The target was a DUF669 domain-containing protein from Armatimonadota, possibly a single domain of a longer chain. The binder was an antibody Fv.

Target sequence: MAQLPTLKVSQGNYEPLPTDVYSATLTSLEVVSNPYEDGGQQLQWTFTVHGGQYDGRTLRCYTSLSTSPKSKLVGYATVLLGKALQPNDELNLADLIGKPCRLVVKQEPKRDGSGHYNRIESLLPPQATPTQPTAGDPFAQ

Starting design: VH: QVQLQQSGAELVRPGTSVKVSCKASGYTFTAYRLEWIKQRPGQGLEWIGVIWPDNGDTNYNEKFRVKATLTADKSSSTAYMQLSSLTSDDSAVYFCAREGFSYWGQGTLVTVSA VL: DIVMTQAAPSVPVTPGESVSISCRSSKSLPDRDNFAALFWFLQRPGQSPQVLIYRADERRSGVPDRFSGSGSGTAFTLRISRVEAEDVGVYYCMQDYQEPPTFGSGTRLEIK

The predicted pose of the binder on its target:
């Protein structure tokens, strides 16, 4: 009778990311059900981390569909588009897909205390590429 | 229409046990966890614990871990809470609530009297 | 356990006026995500609690827009504009960030 191998349980790629700021891209945006309201909807945001040892990891967060100026949806869209949204602007959610940003990521304990998960605390604009001064730069002496 | 219907009031003696039921209707019973909450007369609310009806897993507020036992019967869409070794401190209204706290049972008054 | 503090046990109010009810947590609650750390409930006499606000500032469907929630971190406020007689009851905040979920001691709204 053949012996069954002993397998070591993998740590896996599912360990929460350390609390830090990560470069990322919005890779999907979906309308999903809202657990607090029968028939209610919310937006699921999926970001993919780029660079470093966590390249390719995904993180999710959720917002309402509110378009009020103080909503998280409008706040995220402002960062991703790189410009403030004005009243009556049309916001095409598909235009947000592929936009870069930085994610402020925390580790938070799960409600039941059985471990931790990653929470996206906020979005920041992507890190700007430095621009070299030209010979005609008005600030050069 | 989501409804949680709880069993009727109980008048019981110290040292005994009581079992409160919470019958769910209007949704898929196994799709949502159920929370149990205690309210003493004229006082605030305390969370007792939670049950996942799909597999019977539970988690308890440490304060109630010995006092309360949560179970669920999928075939009748009914959750149960048993309180043991009753004392006057257990006299309260007990509520069940569905995950998200948007739907509550009507409450079950338990009175422990010598 | 996270302690939720509602410093005012009652607030008297004249119909048509506005009122604010405060709640503080002993630990910072995350401002976000759908694991809605902060709820506001109303319990009318003889009734079960009902959710008014979840995620600190989102109204449940059917709750009048004169109810609004605000705050983050450790300090949260429920504002009721143009108070009506049906608003009488006890208001509770609750955190659902860490087990055990914990409630404030309640603030009774009383019409003068």
């Amino acid at each position: 009778m053949a012996q069954l191998p002993t397998l070591k349980v993998s740590q896996g790629n599912y360990e929460p990311l350390p609390t830090d700021v990560y470069s990322a891209t919005l890779t999907s945006l979906e309308v999903v059900s809202n657990p607090y309201e029968d028939g209610g909807q919310q937006l699921q945001w999926t970001f993919t981390v780029h660079g470093g040892q966590y390249d390719g990891r995904t993180l999710r967060c959720y917002t309402s569909l509110s378009t009020s100026p103080k909503s998280k949806l409008v706040g995220y869209a402002t960062v991703l588009l790189g410009k403030a949204l004005q009243p009556n602007d049309e916001l095409n959610l598909a235009d947000l897909i592929g936009k870069p940003c930085r994610l402020v990521v925390k580790q938070e304990p799960k409600r039941d205390g059985s471990g931790h998960y990653n929470r996206i605390e906020s979005l920041l604009p992507p890190q700007a590429t430095p621009t070299q001064p030209t010979a005609g730069d008005p600030f050069a002496q | 229409q989501v409804q949680l219907q709880q069993s009727g009031a109980e008048l019981v003696r110290p040292g005994t046990s009581v079992k409160v039921s919470c019958k769910a209707s209007g949704y898929t019973f196994t799709a949502y966890r159920l929370e149990w909450i205690k309210q003493r007369p004229g006082q605030g609310l305390e969370w007792i614990g939670v049950i996942w009806p799909d597999n019977g897993d539970t988690n308890y507020n440490e304060k109630f871990r010995v006092k309360a036992t949560l179970t669920a019967d999928k075939s009748s869409s009914t959750a149960y809470m048993q309180l043991s070794s009753l004392t006057s401190d257990d006299s309260a209204v007990y509520f069940c609530a569905r995950e998200g706290f948007s739907y509550w049972g009507q409450g079950t008054l338990v009175t422990v009297s010598a | 356990d996270i302690v939720m503090t509602q410093a005012a046990p009652s607030v008297p109010v004249t119909p048509g006026e506005s009122v604010s009810i405060s709640c503080r947590s002993s630990k910072s609650l995350p401002d976000r995500d759908n694991f809605a750390a902060l709820f506001w409930f109303l319990q009318r006499p003889g009734q079960s609690p009902q959710v008014l606000i979840y995620r600190a500032d989102e109204r449940r469907s059917g709750v009048p827009d004169r109810f609004s929630g605000s705050g983050s971190g450790t300090a949260f406020t429920l504002r009721i504009s143009r108070v009506e007689a049906e608003d009488v009851g006890v208001y509770y905040c609750m955190q659902d960030y860490q087990e055990p979920p914990t409630f404030g001691s309640g603030t009774r709204l009383e019409i003068k």

The site spanned a loop from N34 to D38, strand residues including Q42, Y62, E108 and Y117 to E121, the loop residues R111 and D112, and the helical K72. Antibody residues are marked VH or VL and numbered sequentially along each chain; unmarked residues belong to the target. All structures and outcomes were computed, and none was confirmed by experiment. Each variant was made from the best design so far, the incumbent, and compared with it.

## Variant 1: VH 100

Changing G to Y at position 100 of VH, in CDR-H3, was predicted to improve binding. Glycine had only grazed Y36, whereas tyrosine lay against both P35 and Y36. Aromatic rings pair well with proline and with each other, which probably outweighed the loss of a hydrogen bond from VH S102 to the Y36 backbone. This variant became the incumbent.

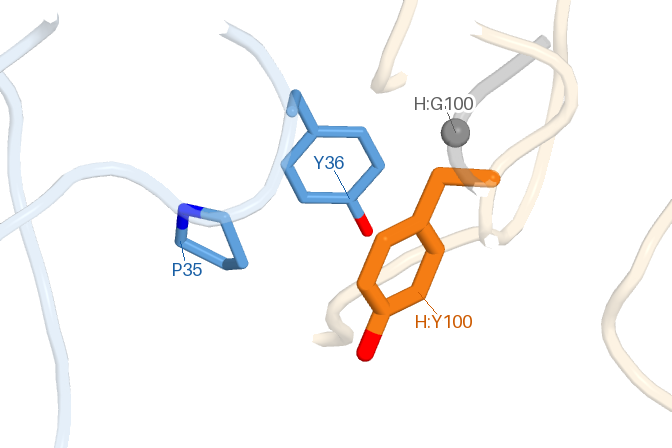
G to Y at VH position 100 beside P35 and Y36, with the old side chain gray, the new one orange and target residues blue. The close-ups each come from a single predicted structure, whose polar contacts are dashed; the discussion ignores those that don't recur across predictions.

## Variant 2: VH 33, 98 and 103

Three VH changes, R to Q at position 33 in CDR-H1, and R to H at position 98 and Y to K at position 103 in CDR-H3, gave a poorer predicted binder. Glutamine removed a like charge near R111, but VH R98's salt bridge to D38 and VH Y103's packing against it both vanished, and the pose shifted. Releasing D38 may have cost more than the relief was worth, although the changes were not separated. The incumbent stayed.

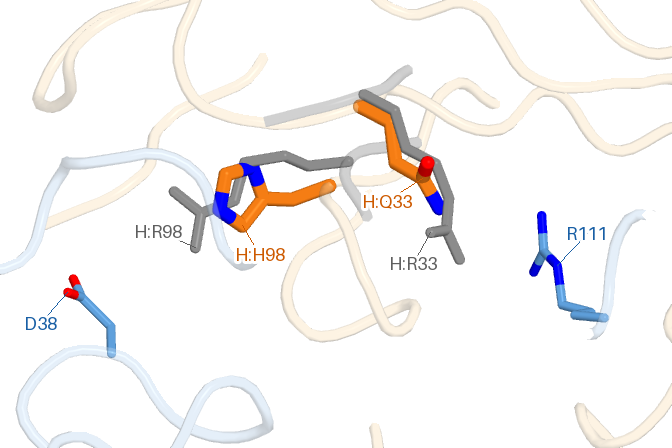
R to Q at VH position 33 and R to H at VH position 98, with D38 and R111.

## Variant 3: VL 97

With Y to K at position 97 of VL, in CDR-L3, predicted affinity increased. Tyrosine had hydrogen-bonded to E108 and rested on P109; lysine formed a salt bridge with E108, plausibly a better match for the carboxylate. The pose also shifted, trading a hydrogen bond to Y36 for others to D38, K72 and R119, so the benefit may not have been purely local. The lysine was carried forward.

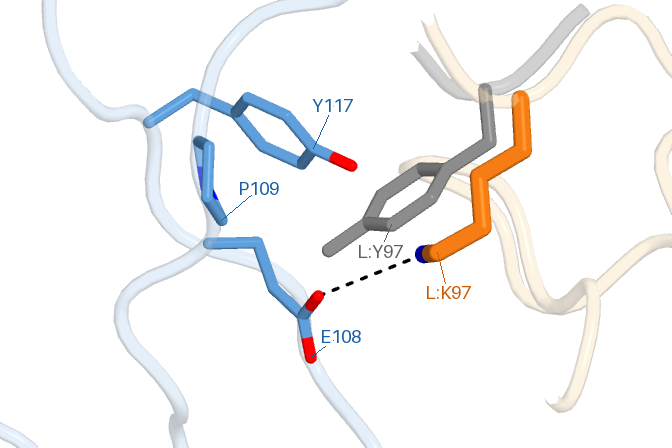
Y to K at VL position 97, with E108, P109 and Y117.

## Variant 4: VL 30

A change of P to V at position 30 of VL, in CDR-L1, was computed to be roughly neutral. Both small nonpolar side chains packed against R119, suggesting that either could serve. The VH E35 salt bridge to R111 and a backbone hydrogen bond to K72 disappeared without evident cost. Proline was retained.

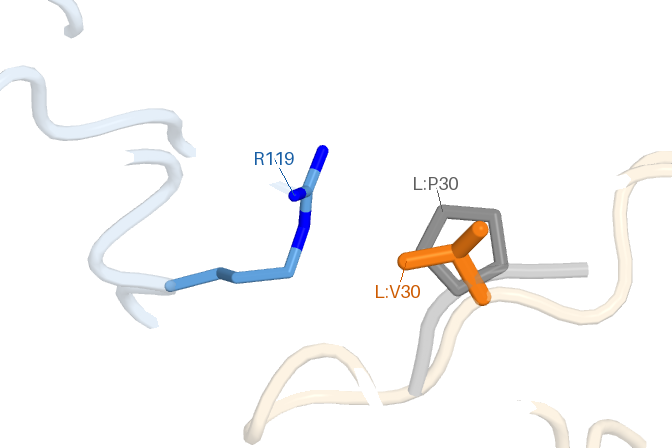
P to V at VL position 30, next to R119.

## Variant 5: VL 96

Substituting D to P at position 96 of VL, in CDR-L3, was predicted to destabilize the complex severely. Aspartate had formed a salt bridge with R111, which proline hardly reached, and a backbone hydrogen bond to K72 was also lost. Proline restricts the backbone and lacks an amide hydrogen, so the penalty may have reflected loop strain as well as lost charge. The incumbent stood.

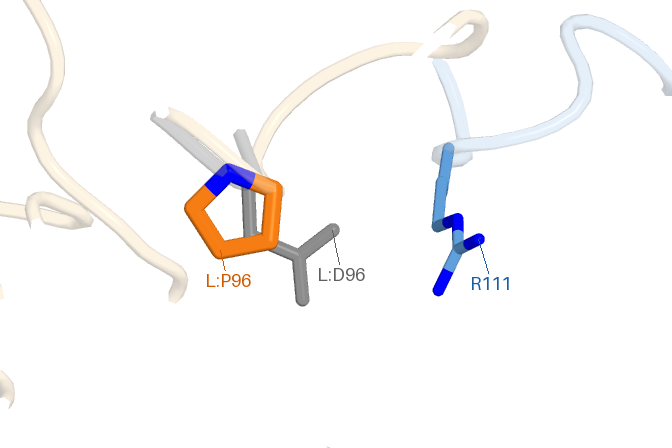
D to P at VL position 96, next to R111.

## Variant 6: VL 31, 60 and 99

Predicted affinity decreased sharply with three VL changes: D to E at position 31 in CDR-L1, R to T at position 60 in CDR-L2, and E to R at position 99 in CDR-L3. The first two positions had only marginal contacts before and after. VL E99, however, had held R111 through a salt bridge and a backbone hydrogen bond while packing against R111 and D112. Arginine replaced all this with a like charge beside R111, and the VH E35 bridge went too. Charge reversal was the likeliest cause, though it was not tested alone. None of these changes was kept.

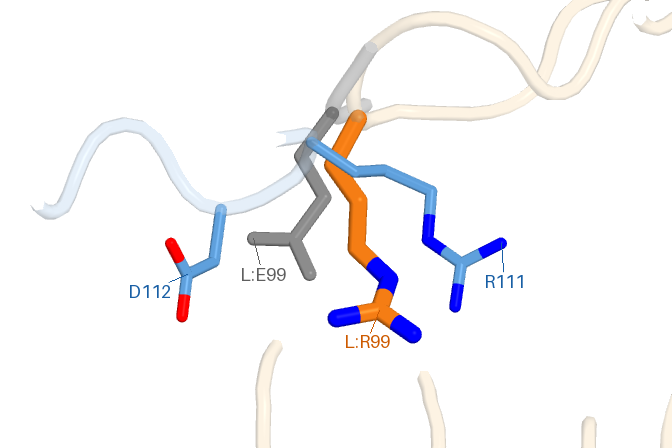
E to R at VL position 99, with R111 and D112.

## Variant 7: VH 57 and 102, VL 33

Together, D to K at position 57 of VH (CDR-H2), S to N at position 102 of VH (CDR-H3) and D to K at position 33 of VL (CDR-L1) were predicted to stabilize the complex. VH K57 bridged to D112, where aspartate had made no lasting contact. VH N102 hydrogen-bonded to the backbone of Y36, which serine had only brushed. VL K33 preserved the aspartate's packing on Y62 and backbone bond to K72. The new polar pairings offered a plausible explanation, but no single change could be credited. All three entered the incumbent.

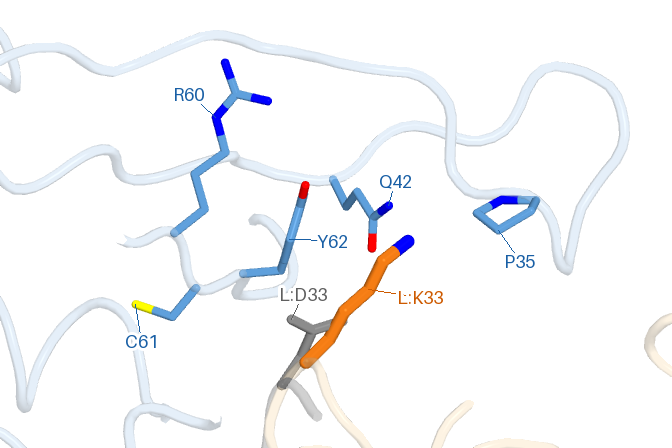
D to K at VL position 33, with target residues P35, Q42, R60, C61 and Y62.

## Variant 8: VH 100

Changing Y to R at position 100 of VH was computed to be unfavorable. Arginine still lay against Y36 but no longer covered P35, and VH Y103 lost its hold on D38. Taken with the earlier glycine, this suggested that a broad ring suited the P35 and Y36 surface better than either no side chain or a flexible, charged one. Tyrosine remained.

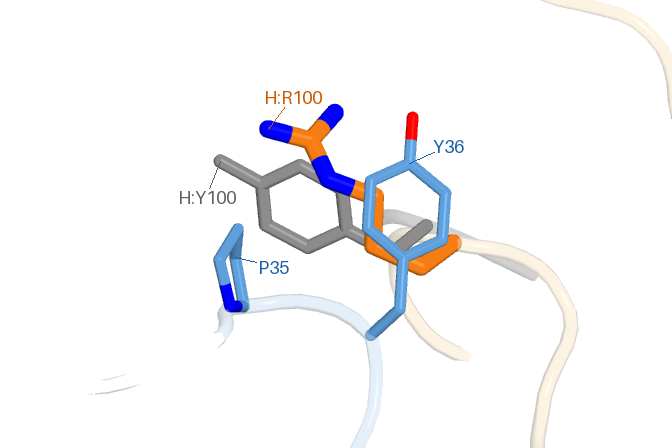
Y to R at VH position 100, beside P35 and Y36.

## Variant 9: VL 30 and 32

Two changes in CDR-L1 of VL, P to T at position 30 and R to T at position 32, were predicted to impair binding. The threonines packed against R119 and Y117 respectively, as their predecessors had, and VL F35 gained contact with K72. The contacts therefore did not explain the decline, and the pair was discarded.

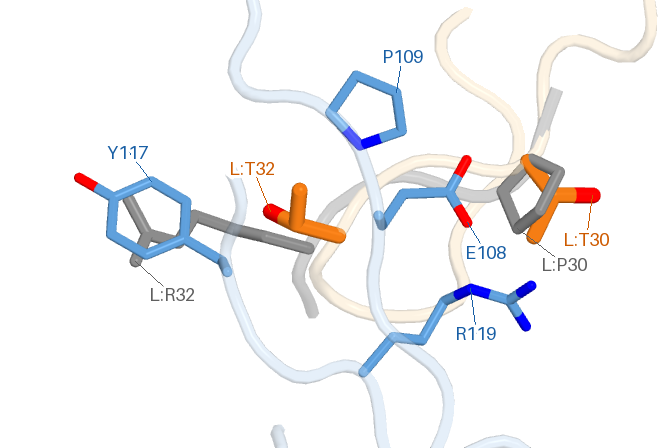
P to T at VL position 30 and R to T at VL position 32, with E108, P109, Y117 and R119.

## Variant 10: VL 35

The variant with F to Y at position 35 of VL, in CDR-L1, was a poorer predicted binder. Phenylalanine had packed against Y62 and T63; tyrosine instead hydrogen-bonded to the S64 backbone and leaned on K72. Neighboring contacts from VL K33 to K72 and VL N34 to R119 were lost, as was the hydrogen bond to D38. Accommodating the hydroxyl apparently drew the ring from a better position, and phenylalanine stayed.

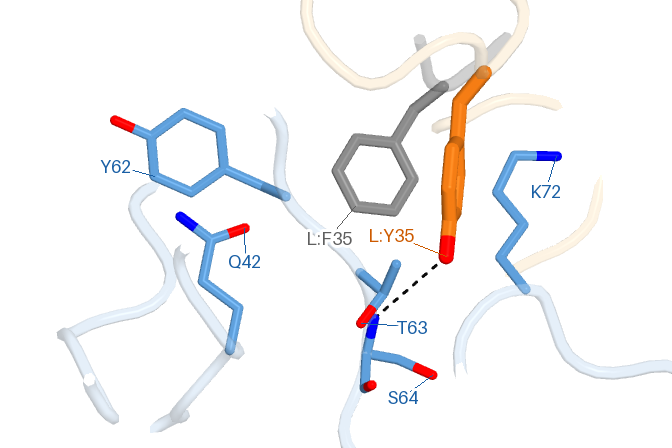
F to Y at VL position 35, with Q42, Y62, T63, S64 and K72.

## Variant 11: VL 32

Predicted affinity decreased with R to I at position 32 of VL. Isoleucine kept the packing on Y117 and even added a hydrogen bond to it through the backbone, so the contacts gave no clear reason. Arginine can lie flat on an aromatic ring in a cation–π interaction, which neither isoleucine nor threonine can offer; that might account for both results. The incumbent was unchanged.

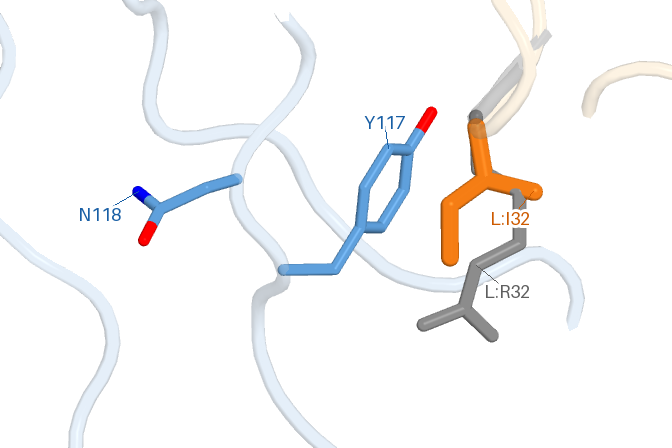
R to I at VL position 32, with Y117 and N118.

## Variant 12: VL 97

A change of K to W at position 97 of VL was predicted to destabilize the complex. Tryptophan packed on P109 but gave up the E108 salt bridge, and CDR-L1 lost hydrogen bonds to K72, R119 and E121. Lysine had now outperformed both tyrosine and tryptophan, implying that charge pairing mattered more here than aromatic bulk. It was retained.

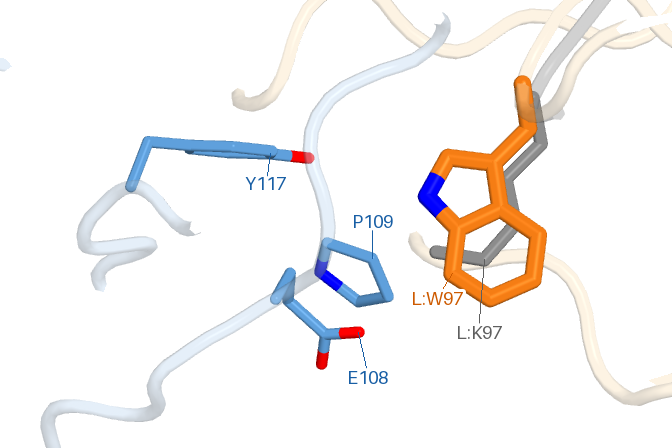
K to W at VL position 97, with E108, P109 and Y117.

## Variant 13: VL 55

Changing R to W at position 55 of VL, in CDR-L2, was computed to be strongly unfavorable. Arginine had hydrogen-bonded to the target's N34 and Q42 while packing on Y36, whereas tryptophan found no consistent partner. The pose shifted, gaining contacts with Y36 and K72 but losing others with D38, Y62 and Y117. A rigid indole probably could not reproduce arginine's reach and multiple donors. The incumbent held.

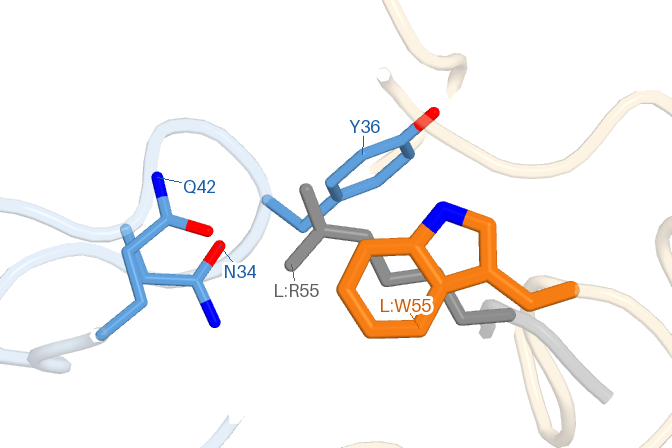
R to W at VL position 55, with target residues N34, Y36 and Q42.

## Variant 14: VL 60 and 101

Two VL changes, R to L at position 60 in CDR-L2 and P to V at position 101 in CDR-L3, gave a better predicted binder. Leucine packed against E37, presumably along its aliphatic portion, where arginine had made only glancing contact. Valine, like proline, scarcely met R111. The salt bridges from VH R98 to D38 and VL D96 to R111 were lost, as was VH Y103's packing on D38, so the contacts explained the gain only partly and neither change could claim it. Both were carried forward.

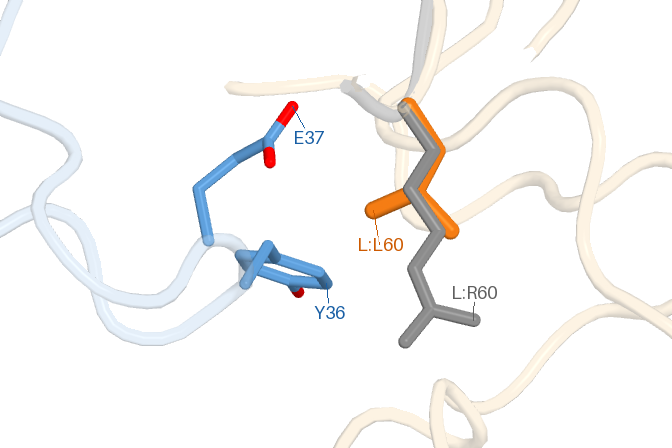
R to L at VL position 60, with Y36 and E37.

## Variant 15: VL 54

Changing Y to F at position 54, in the VL framework, was predicted to impair binding. Tyrosine had hydrogen-bonded to the target's N34 and packed against Y36 and E37. Phenylalanine kept only the Y36 contact, and the VL K33 backbone bond to K72 also went. The hydroxyl seemed to help seat the ring on this loop, and tyrosine was kept.

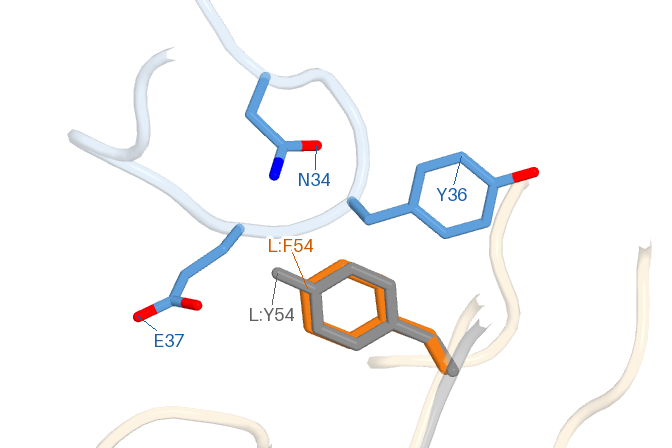
Y to F at VL position 54, with target residues N34, Y36 and E37.

## The final design and the target's preferences

Variant 14 was the best overall, a far better predicted binder than the start, with a confidently modelled interface. It had acquired VH K57, Y100 and N102, and VL K33, L60, K97 and V101.

Final design: VH: QVQLQQSGAELVRPGTSVKVSCKASGYTFTAYRLEWIKQRPGQGLEWIGVIWPDNGKTNYNEKFRVKATLTADKSSSTAYMQLSSLTSDDSAVYFCAREYFNYWGQGTLVTVSA VL: DIVMTQAAPSVPVTPGESVSISCRSSKSLPDRKNFAALFWFLQRPGQSPQVLIYRADERLSGVPDRFSGSGSGTAFTLRISRVEAEDVGVYYCMQDKQEPVTFGSGTRLEIK

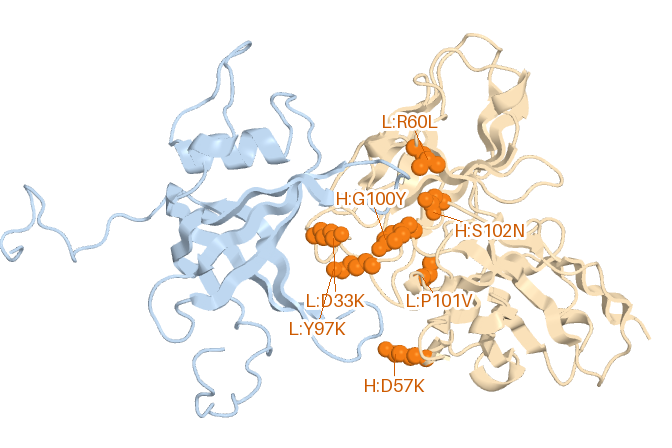
The whole final complex, with the target pale blue, the binder pale orange and side chains that differ from the start as orange spheres.

The predictions favored surrounding the target's N34 to D38 loop with rings and hydrogen-bond donors: tyrosine at VH 100 over P35 and Y36, tyrosine at VL 54 reaching N34, and arginine at VL 55 reaching Q42. Along the strands, they favored phenylalanine at VL 35 against Y62 and T63, arginine at VL 32 against Y117, and proline or valine at VL 30 against R119.

Around E108 to D112, they favored complementary charge, with lysine at VL 97 facing E108 and acidic residues at VL 99 and VH 35 facing R111. Aspartate at VL 96 was preferred to proline, although its salt bridge proved dispensable in the model. Support for VH K57 opposite D112, VH N102 at the Y36 backbone and VL L60 on E37 came only from combined changes.

The predictions argued against proline at VL 96, tryptophan at VL 55 or 97, arginine at VH 100 and, probably, positive charge at VL 99. They also discouraged exchanging phenylalanine and tyrosine at VL 35 or 54, where a single hydroxyl was disfavored at the first position and favored at the second.